# Mutations in a nanobody against a Rhodanobacteraceae DUF1311 protein

A methionine projected from a helix of the target, a DUF1311 domain-containing protein from Rhodanobacteraceae, into a cluster of phenylalanine, tyrosine and methionine side chains on the starting nanobody. Beside it, another helix presented a polar row of asparagine, glutamate and arginine.

Target sequence: MDNAQSQAAMDECASKSLAAADKELNQVYQQVLAKYASDKVFTAKLRTAQKAWVAFRDAELEARYPASDKGLQYGSVYPMCADNELEAMTRKRIEELRAWLKGTQEGDVCAGSYQSNS

Starting nanobody: QLQLVESGGGLVQAGGSLRLSCTASGSTSSMGWFRQGPGKEREFVAYISSTGGSTYYADSVKGRFTISRDNAKNTLYLQMNSLKSEDTAVYYCAAAGVASGDLMVWGKGTRVTVSS

The predicted pose of the binder on its target:
């Protein structure tokens, strides 16, 4: 396996890692929507927040790698680096969404929309 | 410039275990282990994502080898169990983050010899 084939193996692994994170994000997001289905104001606002988060994730990646020709500017490692960054942001969002599944204690004055006794 | 240094190679009997380490001179993103056996081409062994959240293994080592990392120490590990003679190779640590057109940064390798 030469250097180009070694890079391709790493790119494939990074792509699969991102795909796994995207799948988990969708699963957690749907679980929150299902658990909170009776709160239509919250679920509508969560859908809006999620759309904004997707746009934010893509824009953040562009700010990190702003060149229009990314292969020329950042080289052959760019696909792996981009997928790693997207995965990291996605896994952080997954944990943020899990807070609605976990909920909060009765009496938390900052609970907002979180349900108690998750 | 990012530098990778492997250690922990040696002579071990078949069925035995060995733990390889790779210390990076700075922060890295995803990392991997590759190996080159005698008279063979270099081959992929294992991959770990930057957070450690995802791992992948070559079929020949799955279930016997475990990749892990300690980002506070900039160190990558490969735990090798149930070693076989076909695991005899020079093992290379690899990372992304090359600045001058190289596809990946490579360590110099550590030799593992599995005797029967």
């Amino acid at each position: 396996m030469d250097n180009a084939q070694s890079q391709a193996a790493m790119d494939e692994c990074a792509s699969k890692s991102l795909a796994a994170a995207d799948k988990e994000l969708n699963q957690v997001y749907q679980q929150v929507l299902a658990k909170y289905a009776s709160d239509k104001v919250f679920t509508a606002k969560l859908r809006t927040a999620q759309k904004a988060w997707v746009a934010f994730r893509d824009a953040e990646l562009e700010a990190r790698y702003p060149a229009s020709d990314k292969g020329l500017q950042y080289g052959s490692v760019y696909p792996m680096c981009a997928d790693n960054e997207l995965e990291a942001m996605t896994r952080k969002r997954i944990e943020e969404l899990r807070a609605w599944l976990k909920g909060t204690q009765e009496g938390d004055v900052c609970a907002g929309s979180y349900q108690s006794n998750s | 410039q990012l530098q990778l240094v492997e250690s922990g190679g040696g002579l071990v009997q078949a069925g035995g275990s060995l733990r390889l380490s790779c210390t990076a001179s700075g922060s890295t993103s995803s990392m991997g282990w590759f190996r080159q056996g005698p008279g063979k081409e270099r081959e992929f062994v294992a991959y770990i994502s930057s957070t450690g959240g995802s791992t992948y293994y070559a079929d020949s080592v799955k279930g016997r080898f475990t990749i892990s990392r300690d980002n506070a120490k900039n160190t990558l590990y490969l735990q090798m169990n149930s070693l076989k003679s076909e695991d005899t190779a020079v093992y290379y640590c690899a990372a992304a983050g090359v600045a001058s057109g190289d596809l990946m940064v490579w360590g110099k390798g550590t030799r593992v010899t599995v005797s029967s």

All structures and mutational effects here were computed predictions, not measurements. Residues are numbered sequentially along each chain, not by an antibody scheme.

Trial 1. S54G removed a binder serine side chain that lay against target Ser17 and hydrogen-bonded to Glu87 and Arg91. The variant outperformed the starting design in predicted binding and became the running best. Gly54 bonded to Glu87 through its backbone, while binder Phe44 met target Met1 and binder Thr51 met target Ala88. The loop may have settled closer to the helix.

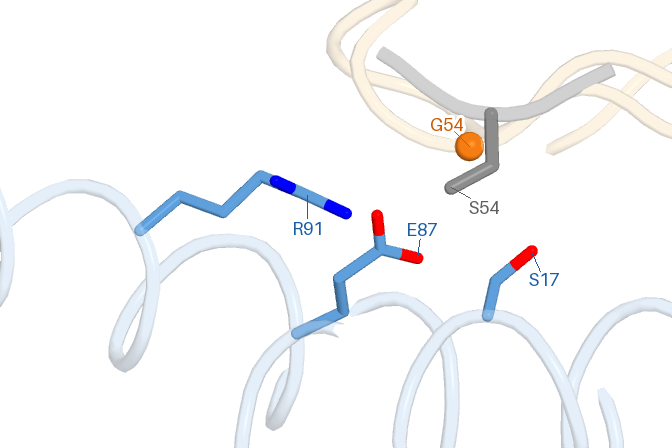
S54G beside target Ser17, Glu87 and Arg91, with the old side chain gray, the new residue orange and target residues blue. These views use one predicted model apiece and draw its polar contacts as dashes; the discussion ignores those that don't recur across predictions.

Trial 2. S50H put an imidazole on a binder residue whose backbone hydrogen-bonded to target Asn84. The variant was predicted to bind less strongly and was set aside. His50 made no lasting contact, although binder Thr51 reached target Arg91. The ring probably displaced the backbone from Asn84.

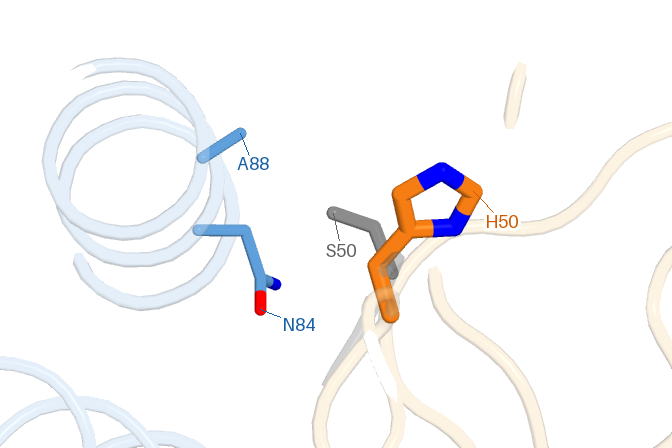
S50H with target Asn84 and Ala88.

Trial 3. Y56E replaced the binder tyrosine that covered target Cys13, Lys16 and Ser17 and bonded to the Lys16 backbone. Modelled affinity fell far below that of the running best. The nanobody could no longer be placed reliably, perhaps because a flexible carboxylate cannot cover a helix as a flat ring does.

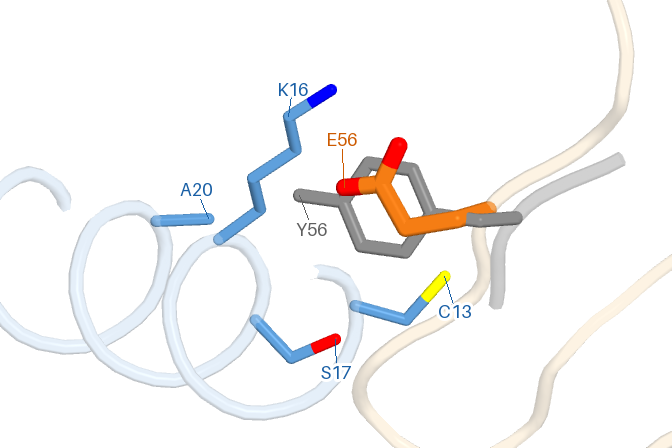
Y56E with target Cys13, Lys16, Ser17 and Ala20.

Trial 4. M104A shortened the binder methionine resting on target Ser6, Gln7 and Met10. In predicted binding, the variant underperformed the running best by a wide margin. No dependable complex emerged. Alanine would presumably leave a cavity beside Met10.

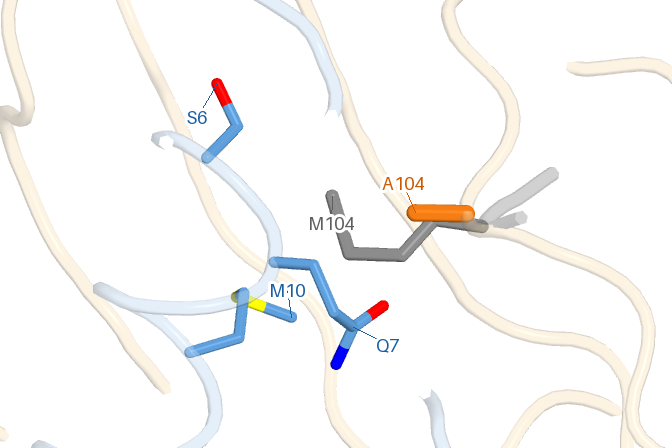
M104A with target Ser6, Gln7 and Met10.

Trial 5. M104H offered the same target patch a polar ring in place of the methionine. This variant was expected to bind far less strongly than the running best. Its placement was uncertain, but histidine seemed a poor substitute for a pliable, nonpolar chain.

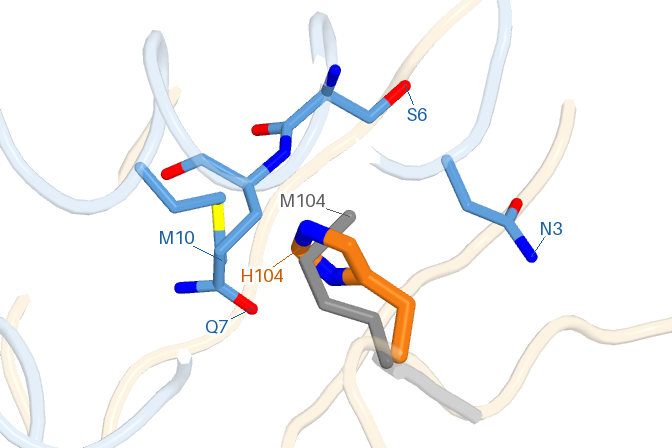
M104H with target Asn3, Ser6, Gln7 and Met10.

Trial 6. Y47L changed the binder tyrosine that packed against target Met10, Cys13 and Ala14 and hydrogen-bonded to Asn84. Computed affinity dropped sharply from the running best, and no trustworthy arrangement was found. Leucine is hydrophobic too, but without the ring and hydroxyl it probably could not bridge the two helices.

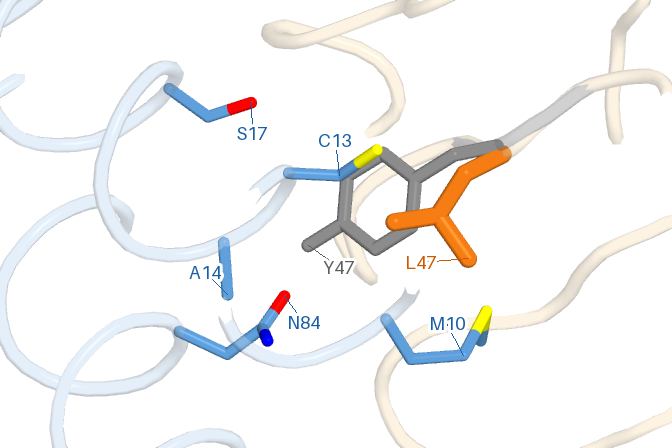
Y47L laid onto the earlier design's pose, with target Met10, Cys13, Ala14, Ser17 and Asn84.

Trial 7. S49G removed a binder hydroxyl that bonded to target Glu87. The variant's predicted binding fell short of the running best. Gly49 had no stable partner, and the contacts of binder Phe44 and Thr51 with target Met1 and Ala88 disappeared, suggesting that the serine helped seat the wider interface.

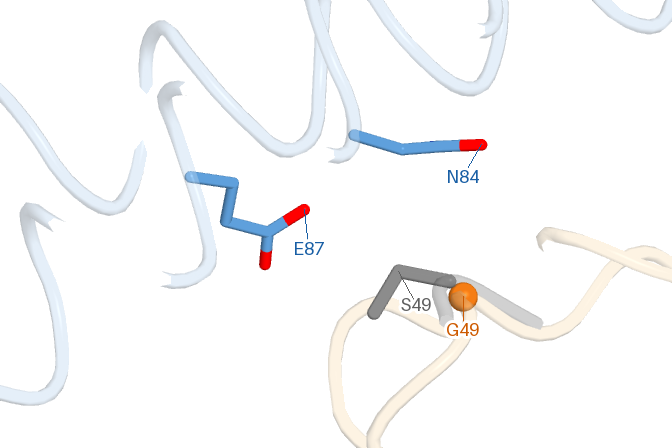
S49G with target Asn84 and Glu87.

Trial 8. M104N put an amide where the binder methionine met target Ser6, Gln7 and Met10. The variant was predicted to bind much less strongly, with no well-defined complex. Asparagine was probably too short and too polar to pack against Met10.

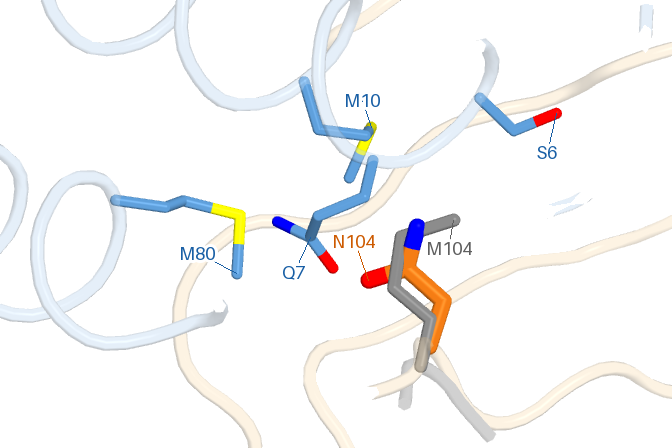
M104N with target Ser6, Gln7, Met10 and Met80.

Trial 9. D102T neutralized a binder aspartate that grazed target Ser76 and Val77. Modelled affinity was about the same, and the running best stood. Thr102 brushed Val77, and binder Trp106 gained a hydrogen bond to target Asn3 without evident benefit. The charge apparently mattered little at this edge.

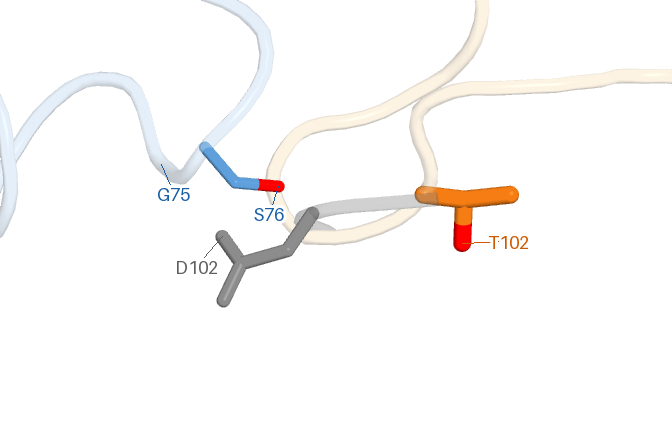
D102T with target Gly75 and Ser76.

Trial 10. S30G took away a binder serine that hydrogen-bonded to target Asn84. The variant far outperformed the running best in predicted binding, so S54G+S30G went forward. Gly30 only skimmed target Met10, Met80 and Asn84, but binder Ser50 now packed against Asn84. The extra room may have been worth more than the hydrogen bond, though the contacts hardly explained so large a gain.

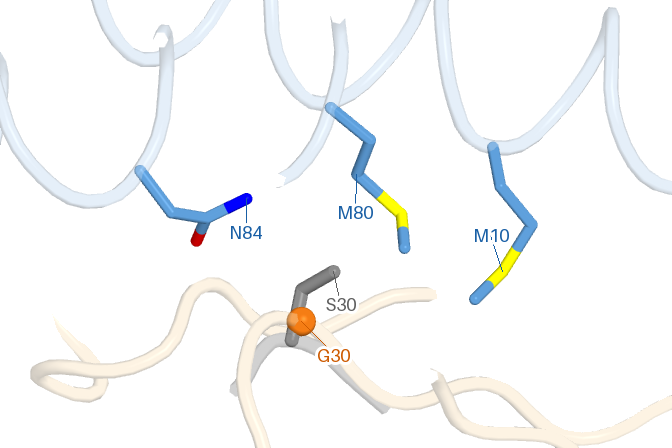
S30G with target Met10, Met80 and Asn84.

Trial 11. G54L added a bulky side chain where the binder backbone bonded to target Glu87. The variant was expected to bind far less strongly and could not be positioned with confidence. With glycine ahead of serine and leucine faring poorly, space near this charged patch seemed limited.

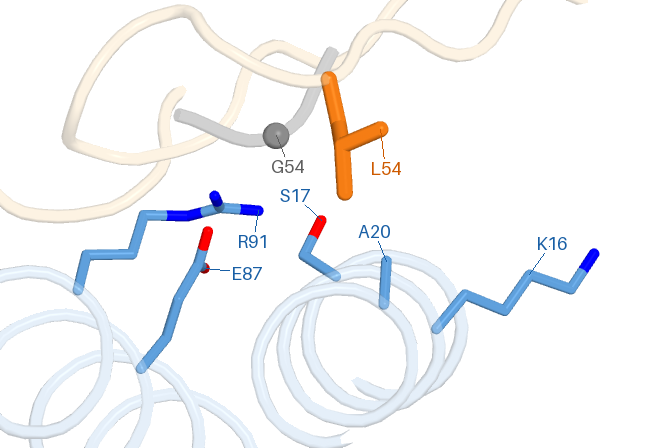
G54L with target Lys16, Ser17, Ala20, Glu87 and Arg91.

Trial 12. V98E introduced a charge at a binder valine with no consistent target contact. Computed affinity was retained, and the mutation was not kept. Glu98 found no partner either, as would be expected outside the interface.

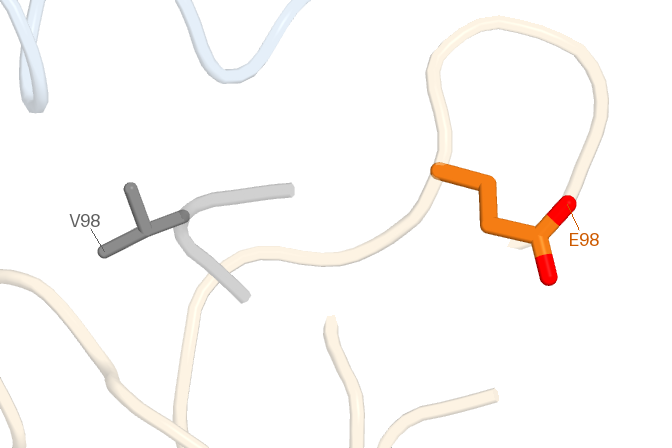
V98E, with the old binder laid onto the new pose and no target residue near enough to draw.

Trial 13. Y56N exchanged the binder tyrosine lying over target Cys13, Lys16 and Ser17, by then bonded to the backbones of the latter two. In predicted binding, the variant underperformed the running best. Asn56 kept only the Cys13 contact, so reduced coverage of the helix was the likely cost.

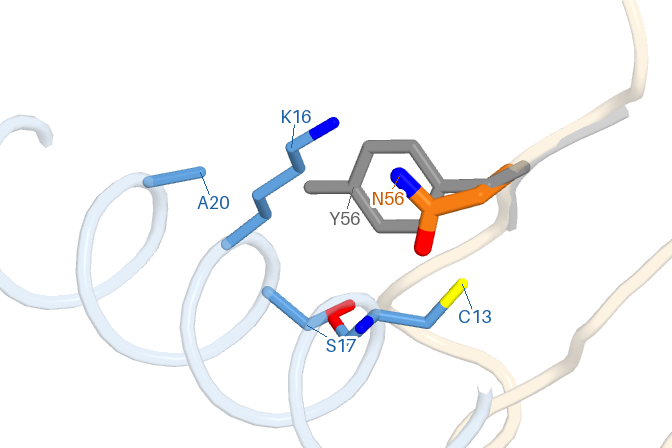
Y56N with target Cys13, Lys16, Ser17 and Ala20.

Trial 14. S49V swapped the binder serine bonded to target Glu87 for a branched hydrocarbon. The variant was predicted to bind far less strongly, and its orientation was unresolved. Like glycine, valine lacks the hydroxyl, and it may also have crowded the carboxylate.

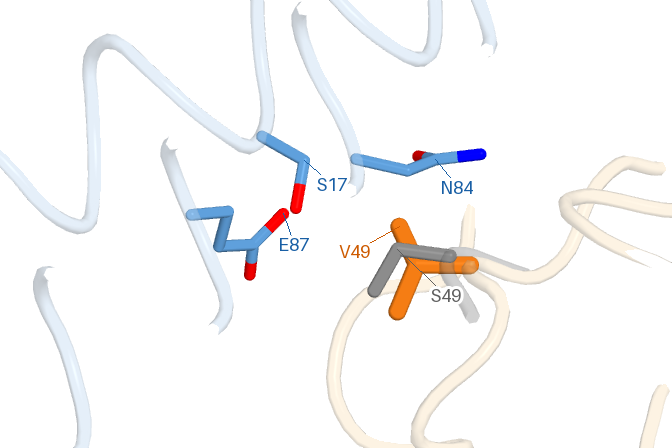
S49V with target Ser17, Asn84 and Glu87.

Trial 15. Y56F removed only the hydroxyl through which the binder tyrosine bonded to the backbones of target Lys16 and Ser17. Modelled affinity held about level, and tyrosine stayed. Phe56 still covered Cys13, Lys16 and Ser17. Together with the glutamate and asparagine variants, this pointed to the ring as the useful part.

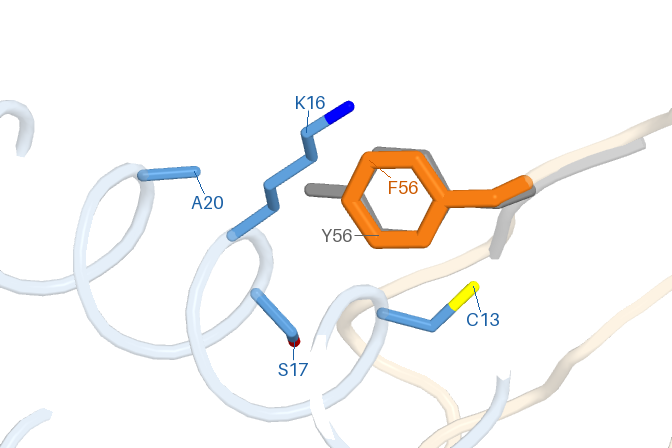
Y56F with target Cys13, Lys16, Ser17 and Ala20.

Trial 16. M104W enlarged the binder residue lying against target Ser6, Gln7 and Met10. The variant's predicted binding trailed far behind the running best, with no reliable complex to inspect. The indole was probably too bulky. Since small and polar replacements had also fared badly, the patch appeared to select for shape as well as hydrophobicity.

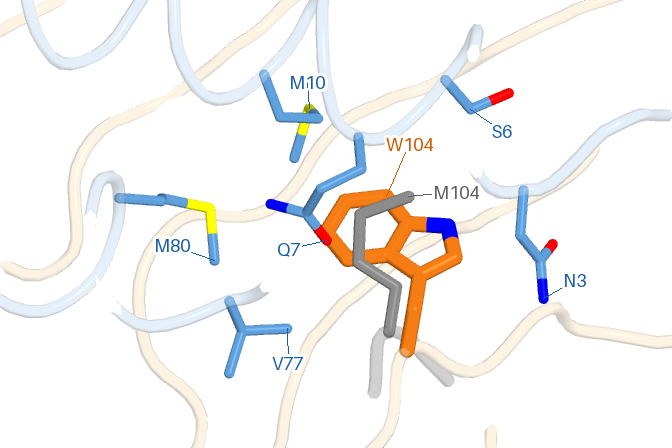
M104W with target Asn3, Ser6, Gln7, Met10, Val77 and Met80.

Trial 17. G101Q added a side chain to a binder glycine in glancing contact with target Tyr74 and Gly75. The variant was expected to bind about as strongly and was not carried forward. Gln101 made no persistent contact and presumably faced solvent.

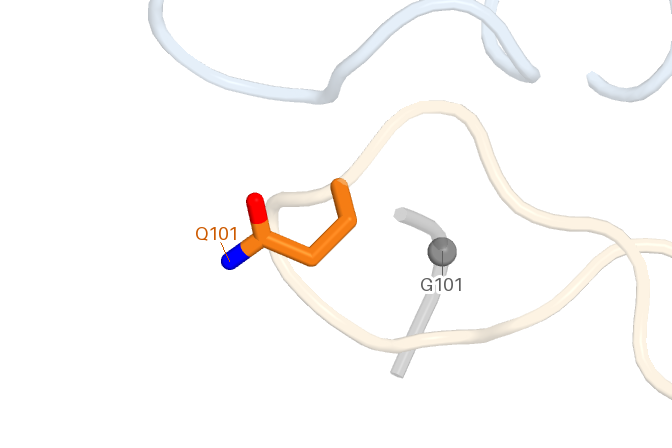
G101Q, with the old binder laid onto the new pose and no target residue near enough to draw.

Trial 18. S29G trimmed a binder serine that lightly touched target Met80, Cys81 and Asn84. Computed affinity was diminished relative to the running best. Gly29 grazed only Asn84, and although binder Ala96 met target Met80, binder Ser50 lost its backbone bond to Asn84. That indirect loss may have been responsible.

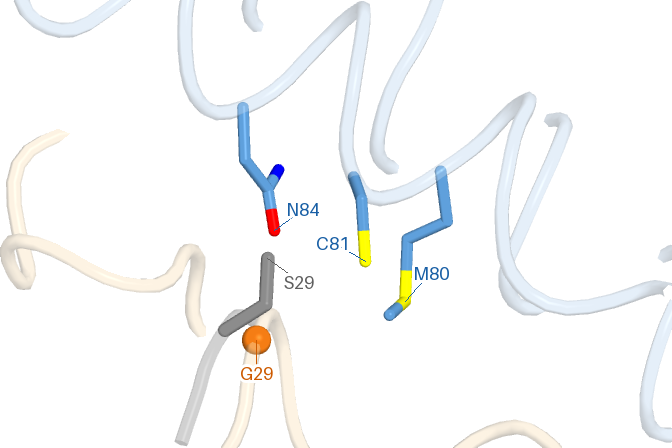
S29G with target Met80, Cys81 and Asn84.

Trial 19. L103G removed a binder leucine that had initially rested on target Asn3 and Gln7 but now just brushed Ser76 and Val77. The variant outperformed the running best in predicted binding and replaced it. Gly103 kept those light contacts, while target Ser6 lost its packing with binder Met104 and gained a hydrogen bond from binder Arg42. A more flexible loop may have allowed this adjustment.

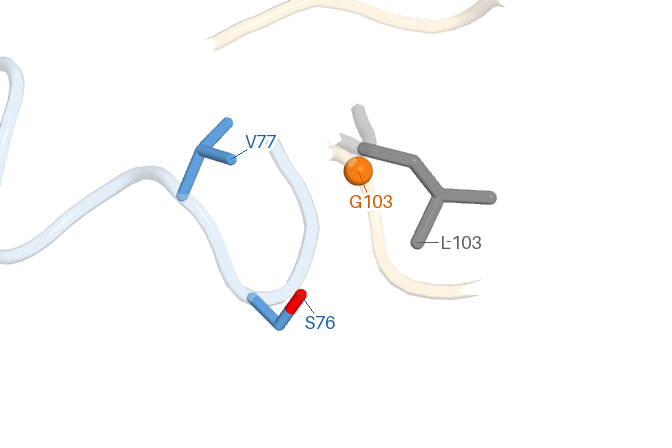
L103G with target Ser76 and Val77.

The best design overall was S30G+S54G+L103G, with a confidently modelled interface and far better predicted binding than the start.

Final nanobody: QLQLVESGGGLVQAGGSLRLSCTASGSTSGMGWFRQGPGKEREFVAYISSTGGGTYYADSVKGRFTISRDNAKNTLYLQMNSLKSEDTAVYYCAAAGVASGDGMVWGKGTRVTVSS

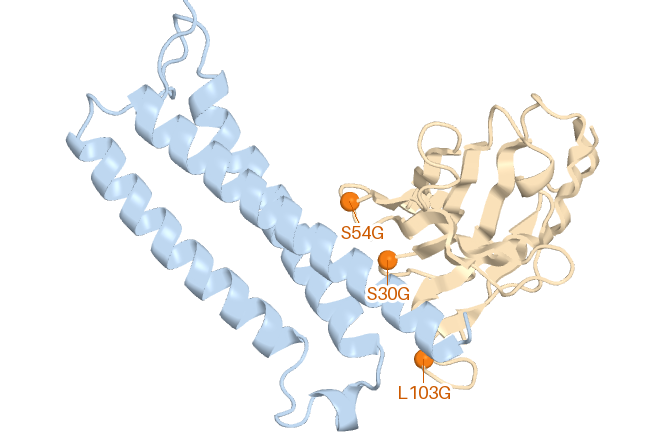
The final complex, with the target pale blue, the binder pale orange and the mutated positions as orange spheres.

The predictions favored a binder that packed around target Met10 and Cys13 while hydrogen-bonding to the neighboring helix. On the binder, that meant a flexible, nonpolar methionine at 104, a bridging tyrosine at 47 and an aromatic ring, tyrosine or phenylalanine, at 56. Small polar serines at 49 and 50 suited target Glu87 and Asn84. Binder Phe34, Glu41, Arg42, Phe44 and Trp106 engaged the target's N-terminal stretch, but their preferences went untested.

Glycine was favored at binder positions 30, 54 and 103, though not at 29 or 49, and the mutations tried at 98, 101 and 102 made little difference. The changes to avoid, by these predictions, were added bulk at 49, 50 or 54, loss of the ring at 47 or 56, and small, polar or oversized replacements for Met104.